Engineer: The target is protein FAM72A.

Target sequence: MSTNNCTFKDRCVSILCCKFCKQVLSSRGMKAVLLADTDIDLYSTDIPPTNTVDFIGRCYFTGIHKCKLKDIACLKCGNIVGYHVIVPCSSCLLSCNNGHFWMFHSQAVYGINRLDSTGVNFLLWGNLPETEECTDEEMLEISAEEYIR

Starting minibinder sequence: PSRLRRYVVYFRVNAERGSPLRVNRALTDRFGRGRYQPGPGNRKSFLTDEDELEEVLELLRSLPVEVEEIRVKPQ

Predicted structure:
Amino acid sequence: MSTNNCTFKDRCVSILCCKFCKQVLSSRGMKAVLLADTDIDLYSTDIPPTNTVDFIGRCYFTGIHKCKLKDIACLKCGNIVGYHVIVPCSSCLLSCNNGHFWMFHSQAVYGINRLDSTGVNFLLWGNLPETEECTDEEMLEISAEEYIR
Amino acid sequence: PSRLRRYVVYFRVNAERGSPLRVNRALTDRFGRGRYQPGPGNRKSFLTDEDELEEVLELLRSLPVEVEEIRVKPQ
Repeated sequence: MSTNNCTFKDRCVSILCCKFCKQVLSSRGMKAVLLADTDIDLYSTDIPPTNTVDFIGRCYFTGIHKCKLKDIACLKCGNIVGYHVIVPCSSCLLSCNNGHFWMFHSQAVYGINRLDSTGVNFLLWGNLPETEECTDEEMLEISAEEYIR
Repeated sequence: PSRLRRYVVYFRVNAERGSPLRVNRALTDRFGRGRYQPGPGNRKSFLTDEDELEEVLELLRSLPVEVEEIRVKPQ
């Protein structure tokens, strides 16, 4: 019946590294493909990698969908490694997406699949803990400001 | 109309005193994105044209502690 429901829980979690200097950029990478052009391979992450990359240049808009983007560069080697989606367009929000707004170009970044606690199986996105455990009486809402950071 | 001649400006970022990110940011902020190219080690390149070439060279020369070995080649 509904057999190809796209779920990201079965995707491997990767360590993302700069191809030029080997700097670890994120420990929470997911392999992705840009829907507008499936020839473009990307990696994405959910937690801002602000200790290993920084913004460079001005914001720009994509020509077709008008997403607002800003490039990110490796702090160690200064090469552009990807971009952050500052404002996603409605078309991109309606497409299949994993909810990640930090993107890395496969030409600049490679991934190494992580192992789980057993050391013999790949760590999967469905096995990652949520961002924070709730306390006994509280759910924390992650603000847009904290997520963008 | 005549086509602008294109150039590649090669340079090296000093390993001890240079910040490749700062150099890239300086170039990108002034001339726009998509020009700075990686290279082996601390060697980098910047894509430009005959209209802006002297301004690119002026910027790189203004960073003499960080930037060395500037060379220009036609593309």

Analyst: Every structure and every effect on binding discussed here is computed rather than measured.

Engineer: Would you expect K44N to loosen this binder's hold on the target?

Analyst: Yes, the predicted hold loosens. K44, on the binder's second strand, only grazes target C77 and N79, and asparagine makes no lasting contact. The shorter, neutral side chain may lack the reach to engage that loop, so lysine stays.

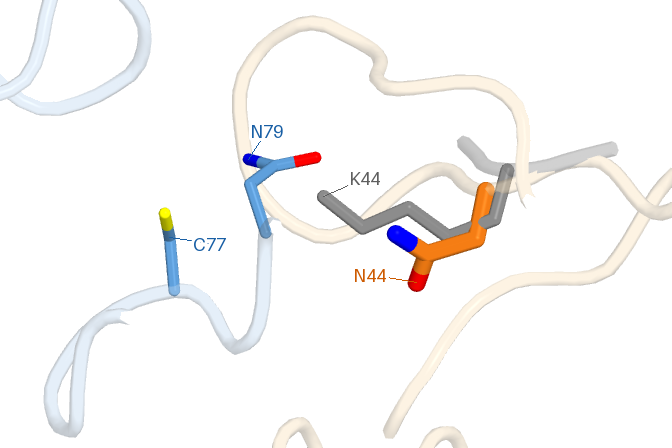
K44N beside target C77 and N79, with the old side chain gray, the new one orange and target residues blue. The close-ups each come from a single predicted structure, whose polar contacts are dashed; the text goes by what most predictions agree on, which may be fewer bonds.

Engineer: Does P1L+P20A give the target a stronger partner than the starting design?

Analyst: Yes, a stronger predicted partner, and both substitutions carry forward. Binder position 1 stays off the target, while position 20, in the first helix, rests against target C77 before and after. Binder R17 and G18 gain hydrogen bonds to the backbones of target N51 and L75, although binder R33 loses its bond to target Y60. Removing a proline may let the helix settle differently, but neither substitution is tested alone.

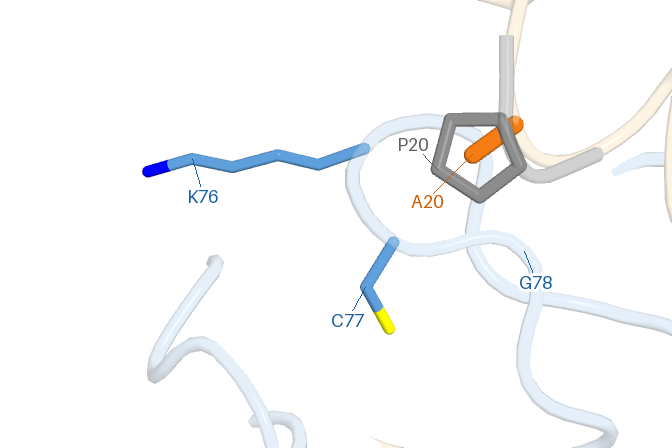
P20A beside target K76, C77 and G78.

Engineer: Does the A20L+T28R+D29K design bind more tightly than the best design so far?

Analyst: No, it is predicted to bind far less tightly. These residues on the binder's first helix face target C77, I56 and G57, respectively. Larger side chains could crowd that surface, and the added positive charge might repel target R58. The design cannot be placed reliably on the target, so these remain guesses.

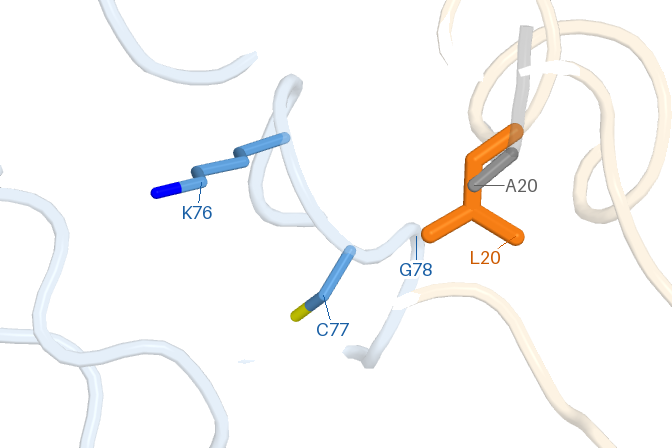
A20L, laid onto the earlier design's pose, with target K76, C77 and G78.

Engineer: Up, down, or flat: binding after A20N+R25Y+T28Q?

Analyst: Down sharply in the prediction. Binder R25 normally forms a salt bridge with target D54, hydrogen-bonds to the F55 backbone and lies against I56. Tyrosine cannot supply that charge. The other substitutions enlarge residues facing target C77 and I56, and without a dependable model of the complex, the blame cannot be divided.

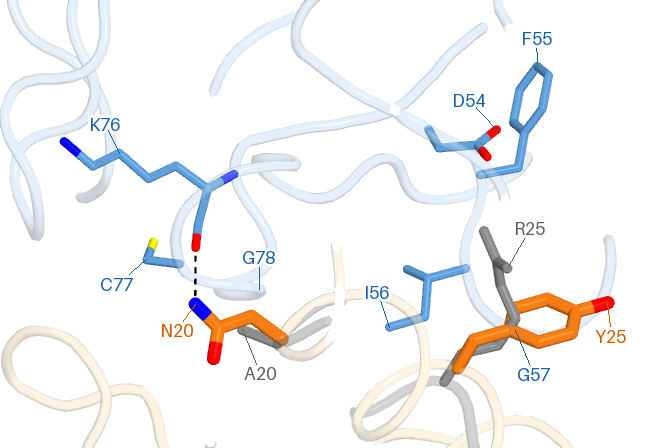
A20N and R25Y with target D54 through G57 and K76 through G78.

Engineer: Any binding benefit from R25L+R33K+Y36F?

Analyst: None, it is a large predicted liability. Leucine removes the charge that pairs with target D54. Lysine keeps the charge binder R33 offers target D71, but lacks arginine's broad hydrogen-bonding group. Phenylalanine drops the hydroxyl that binder Y36 directs at the target's C77 backbone. No trustworthy arrangement emerges to show which loss matters.

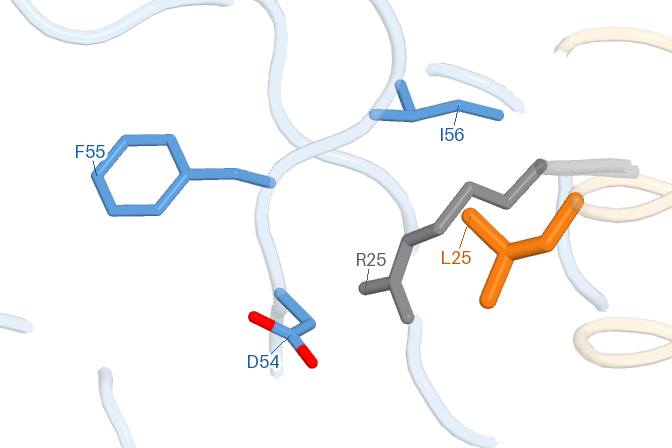
R25L beside target D54, F55 and I56.

Engineer: Would you expect L21I+R33N+K44E to loosen the hold?

Analyst: Yes, the modelled hold loosens greatly. Binder L21 sits against target D54, A73 and L75, where isoleucine's branching near the backbone may fit poorly. R33N gives up the salt bridge to target D71, and K44E reverses a charge near target C77. The binder's placement becomes uncertain, so any of these could contribute.

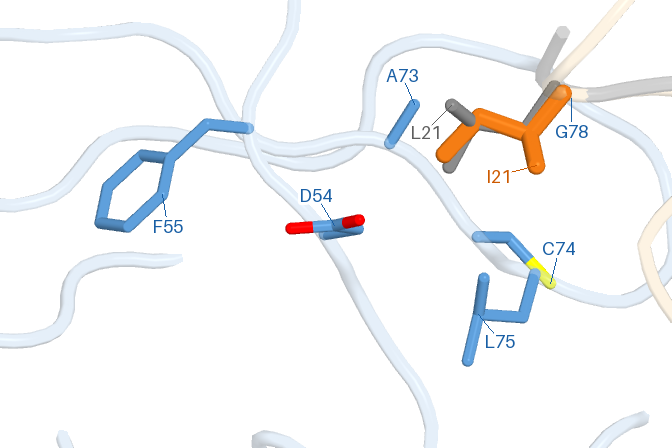
L21I among target D54, A73, L75 and G78.

Engineer: Does the Y36M design bind more tightly than the best design so far?

Analyst: Yes, it is predicted to bind more tightly, and Y36M joins P1L+P20A. In this binder loop, tyrosine hydrogen-bonds to the backbone of target C77 and leans on G78 and N79, whereas methionine has no stable contact. Instead, binder K44 bonds to that C77 backbone, the binder's G39 backbone bonds to target N79, and binder L21 reaches target I56. Removing the ring plausibly lets the surrounding interface seat better.

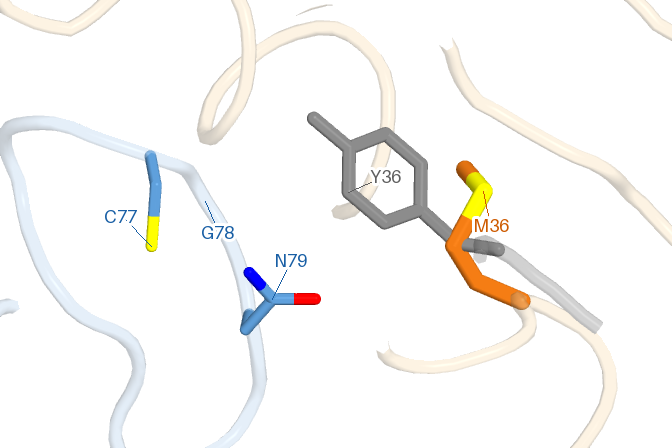
Y36M beside target C77, G78 and N79.

Engineer: Up, down, or flat: binding after P38G?

Analyst: Down, by a wide computed margin. P38, in a binder loop, rests on target F20. Glycine loses that nonpolar contact, and although its backbone bonds to target N79, neighbouring binder G39 loses its own bond there. Trading a rigid ring for the most flexible residue may also unsettle the loop.

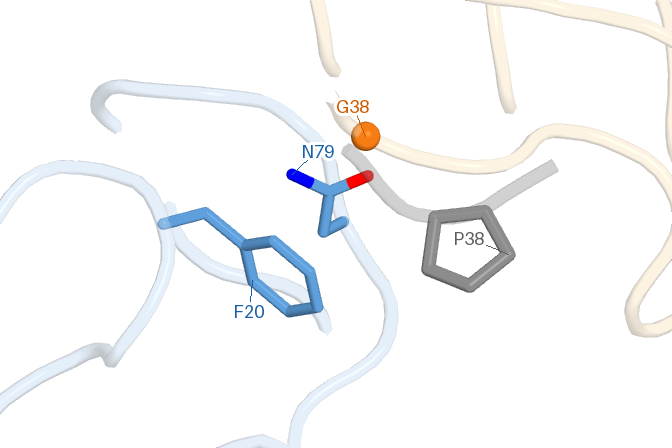
P38G beside target F20 and N79.

Engineer: Any binding benefit from R33W?

Analyst: None, predicted binding falls steeply. In the best design so far, binder loop residue R33 lies against target Y60, hydrogen-bonds to it and forms a salt bridge with D71. Tryptophan exchanges all this for contact with target I80, and binder L21 slips off target I56. Aromatic bulk seems a poor replacement for those polar interactions.

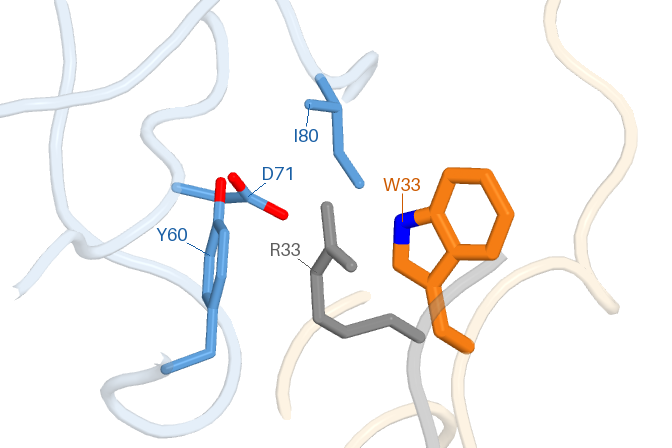
R33W with target Y60, D71 and I80.

Engineer: Would you expect P38K to loosen the hold?

Analyst: Yes, the predicted hold is much looser. Lysine still touches target F20 and adds N79, while binder L21 and R33 lose their packing against target I56 and Y60, respectively. Touching F20 is apparently not enough. Together with the glycine result, this suggests that proline's shape or backbone restraint is what counts.

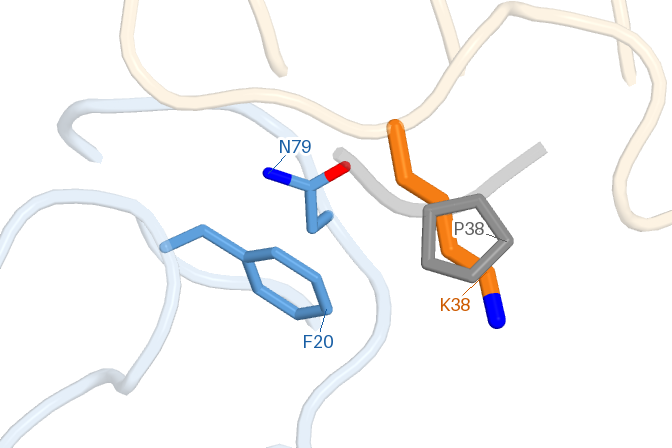
P38K beside target F20 and N79.

Engineer: Does R33L give the target a stronger partner than the best design so far?

Analyst: No, a weaker one in the prediction, though the drop is smaller than with tryptophan. Leucine likewise settles against target I80 and gives up Y60 and D71. Both hydrophobic replacements lose ground, which suggests this site prefers a positively charged hydrogen-bond donor.

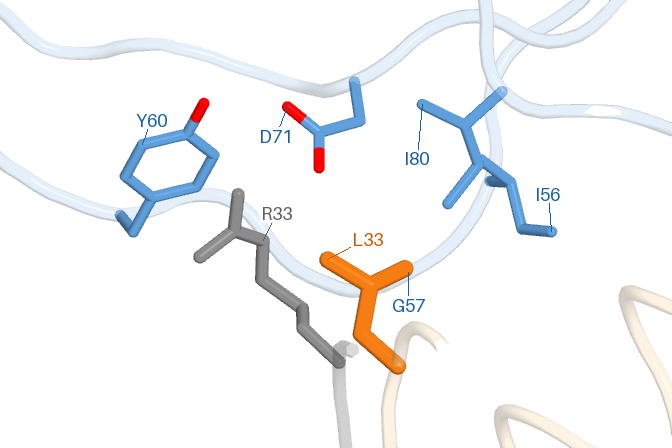
R33L with target I56, Y60, D71 and I80.

Engineer: Does the R25I+D29E design bind more tightly than the best design so far?

Analyst: No, far less tightly, as modelled. Isoleucine keeps the contact with target I56 but loses the D54 salt bridge and the F55 backbone bond. Glutamate loses binder D29's faint touch on target G57. Binder L21 also leaves target I56 and A73, and a new backbone bond between binder G41 and target F20 does not compensate. Losing arginine is the likelier cause, though it is not isolated.

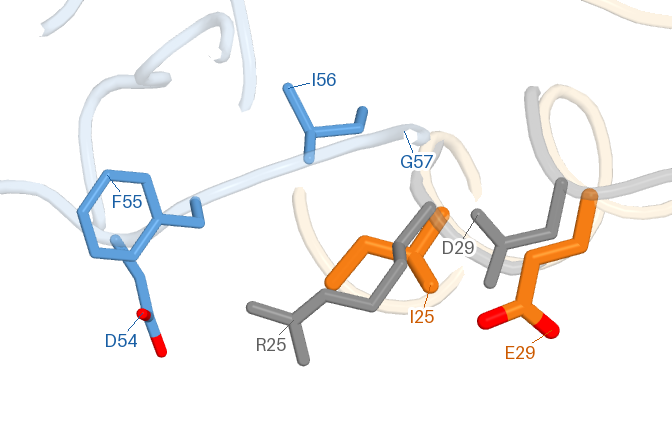
R25I and D29E along target D54, F55, I56 and G57.

Engineer: Up, down, or flat: binding after A20L+L21H+R33W?

Analyst: Far down, by prediction. No reliable complex forms in the model, so the new contacts are unknown. R33W is already very costly alone. Here it comes with extra bulk near target C77 and G78, and a polar histidine where leucine covers target I56, A73 and L75, either of which could add to the loss.

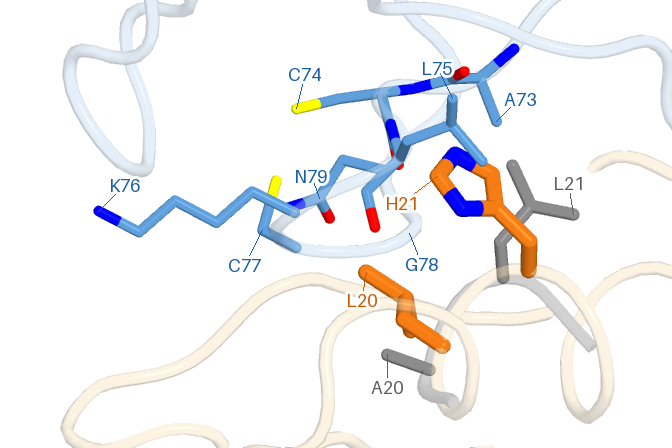
L21H and A20L, laid onto the earlier design's pose, with target A73 through N79.

Engineer: Any binding benefit from A20Y+R25A?

Analyst: None, it is expected to be a severe liability. Alanine cannot reproduce binder R25's interactions with target D54, F55 and I56, while tyrosine puts a large ring where binder A20 just brushes target C77 and G78. Either could hurt, but the binder's position is too uncertain to tell.

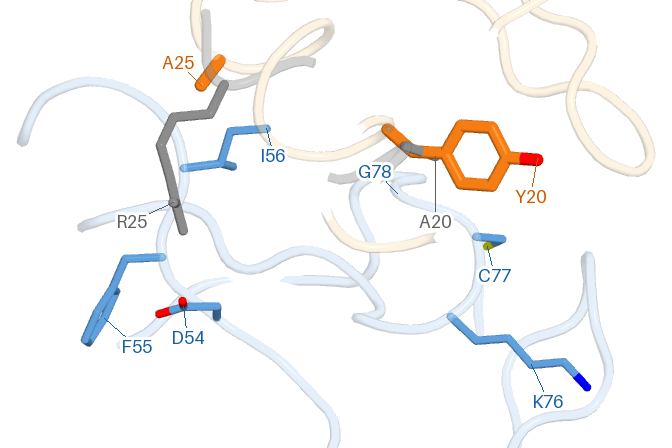
A20Y and R25A with target D54 through I56 and K76 through G78.

Engineer: Would you expect A20F+L21H to loosen the hold?

Analyst: Yes, the computed hold loosens. The binder's new phenylalanine spreads over target C77, G78 and N79, so a large residue can be accommodated there. Histidine keeps target D54 and L75 but loses I56 and A73, and binder R17 and G18 lose their bonds to the target backbone. A polar ring may suit this mostly nonpolar patch poorly, though the phenylalanine could share responsibility.

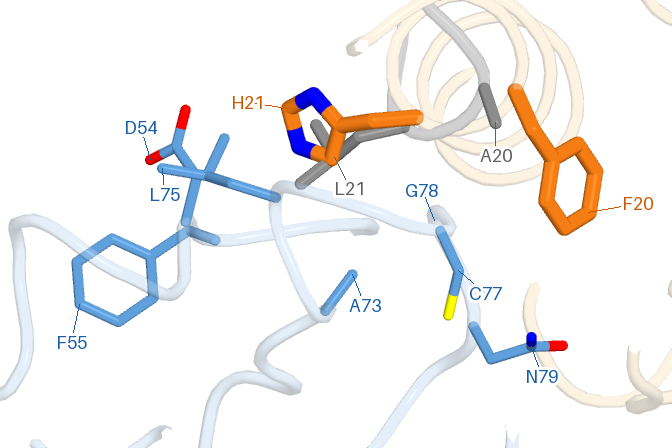
L21H and A20F with target D54, A73, L75, C77, G78 and N79.

Engineer: Does R17V+P40N+K44R give the target a stronger partner than the best design so far?

Analyst: No, a roughly equivalent predicted partner, so none of these is kept. Valine loses binder R17's contacts with target N51 and L75. Asparagine skims target F20 as proline does, and arginine preserves lysine's bond to the target's C77 backbone. The R17 contacts may be dispensable, or offset by gains such as binder D29's new bond to the target's G57 backbone.

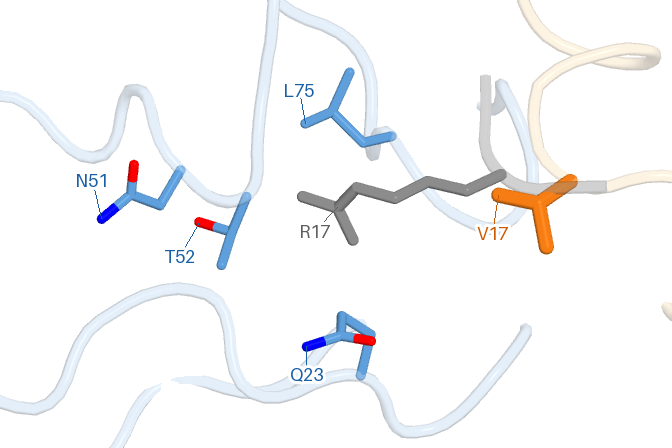
R17V with target Q23, N51, T52 and L75.

Engineer: Does the L21F+P40E+E68S design bind more tightly than the best design so far?

Analyst: Yes, more tightly in the prediction, and all three are kept. Binder F21 retains target D54, A73 and L75 and trades I56 for G78. Binder E40 now rests against target F20, while position 68 stays off the interface. Binder D29 gains a bond to the target's G57 backbone, as binder R17 and G18 release target N51 and L75. Fuller packing at binder position 21 or 40 may explain the gain, but no substitution can be credited alone.

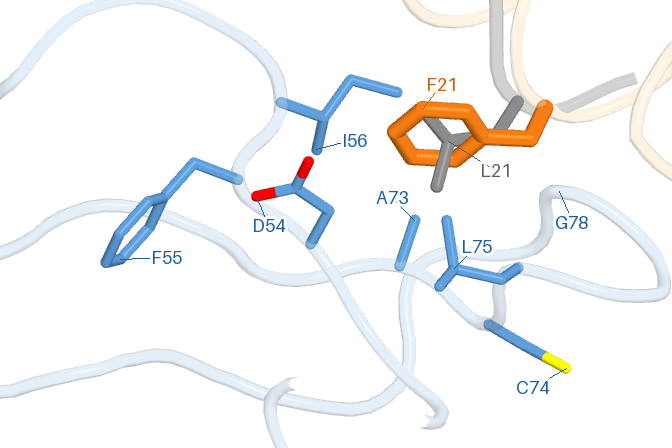
L21F among target D54, I56, A73, L75 and G78.

Engineer: Which design is best overall?

Analyst: The one carrying P1L+P20A+L21F+Y36M+P40E+E68S. It is predicted to bind far better than the start, with a confidently modelled interface.

Final sequence: LSRLRRYVVYFRVNAERGSAFRVNRALTDRFGRGRMQPGEGNRKSFLTDEDELEEVLELLRSLPVEVSEIRVKPQ

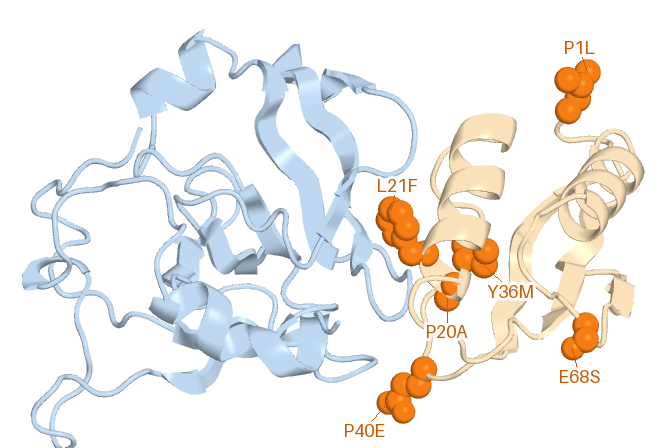
The final complex, with the target pale blue, the binder pale orange and side chains that differ from the start as orange spheres.

Engineer: What does this target want from a binder?

Analyst: The predictions favor a helix lying across target D54 to G57 and A73 to G78. On that helix they favor alanine at 20, a sizeable hydrophobic residue such as phenylalanine at 21, and arginine at 25 to pair with target D54, although all three preferences come from combined substitutions. Binder N24 and T28 cover target I56, while binder N24 and D29 hydrogen-bond to the target backbone.

In the binder's loops, single substitutions support arginine at 33 for target Y60 and D71, proline at 38 against target F20, and methionine over tyrosine at 36, which seems to let binder G39 bond to target N79. A long, positive side chain appears to suit binder position 44.

The predictions argue against hydrophobic replacements for binder R25 or R33, histidine at 21, giving up P38, and enlarging several of the helix's target-facing residues at once.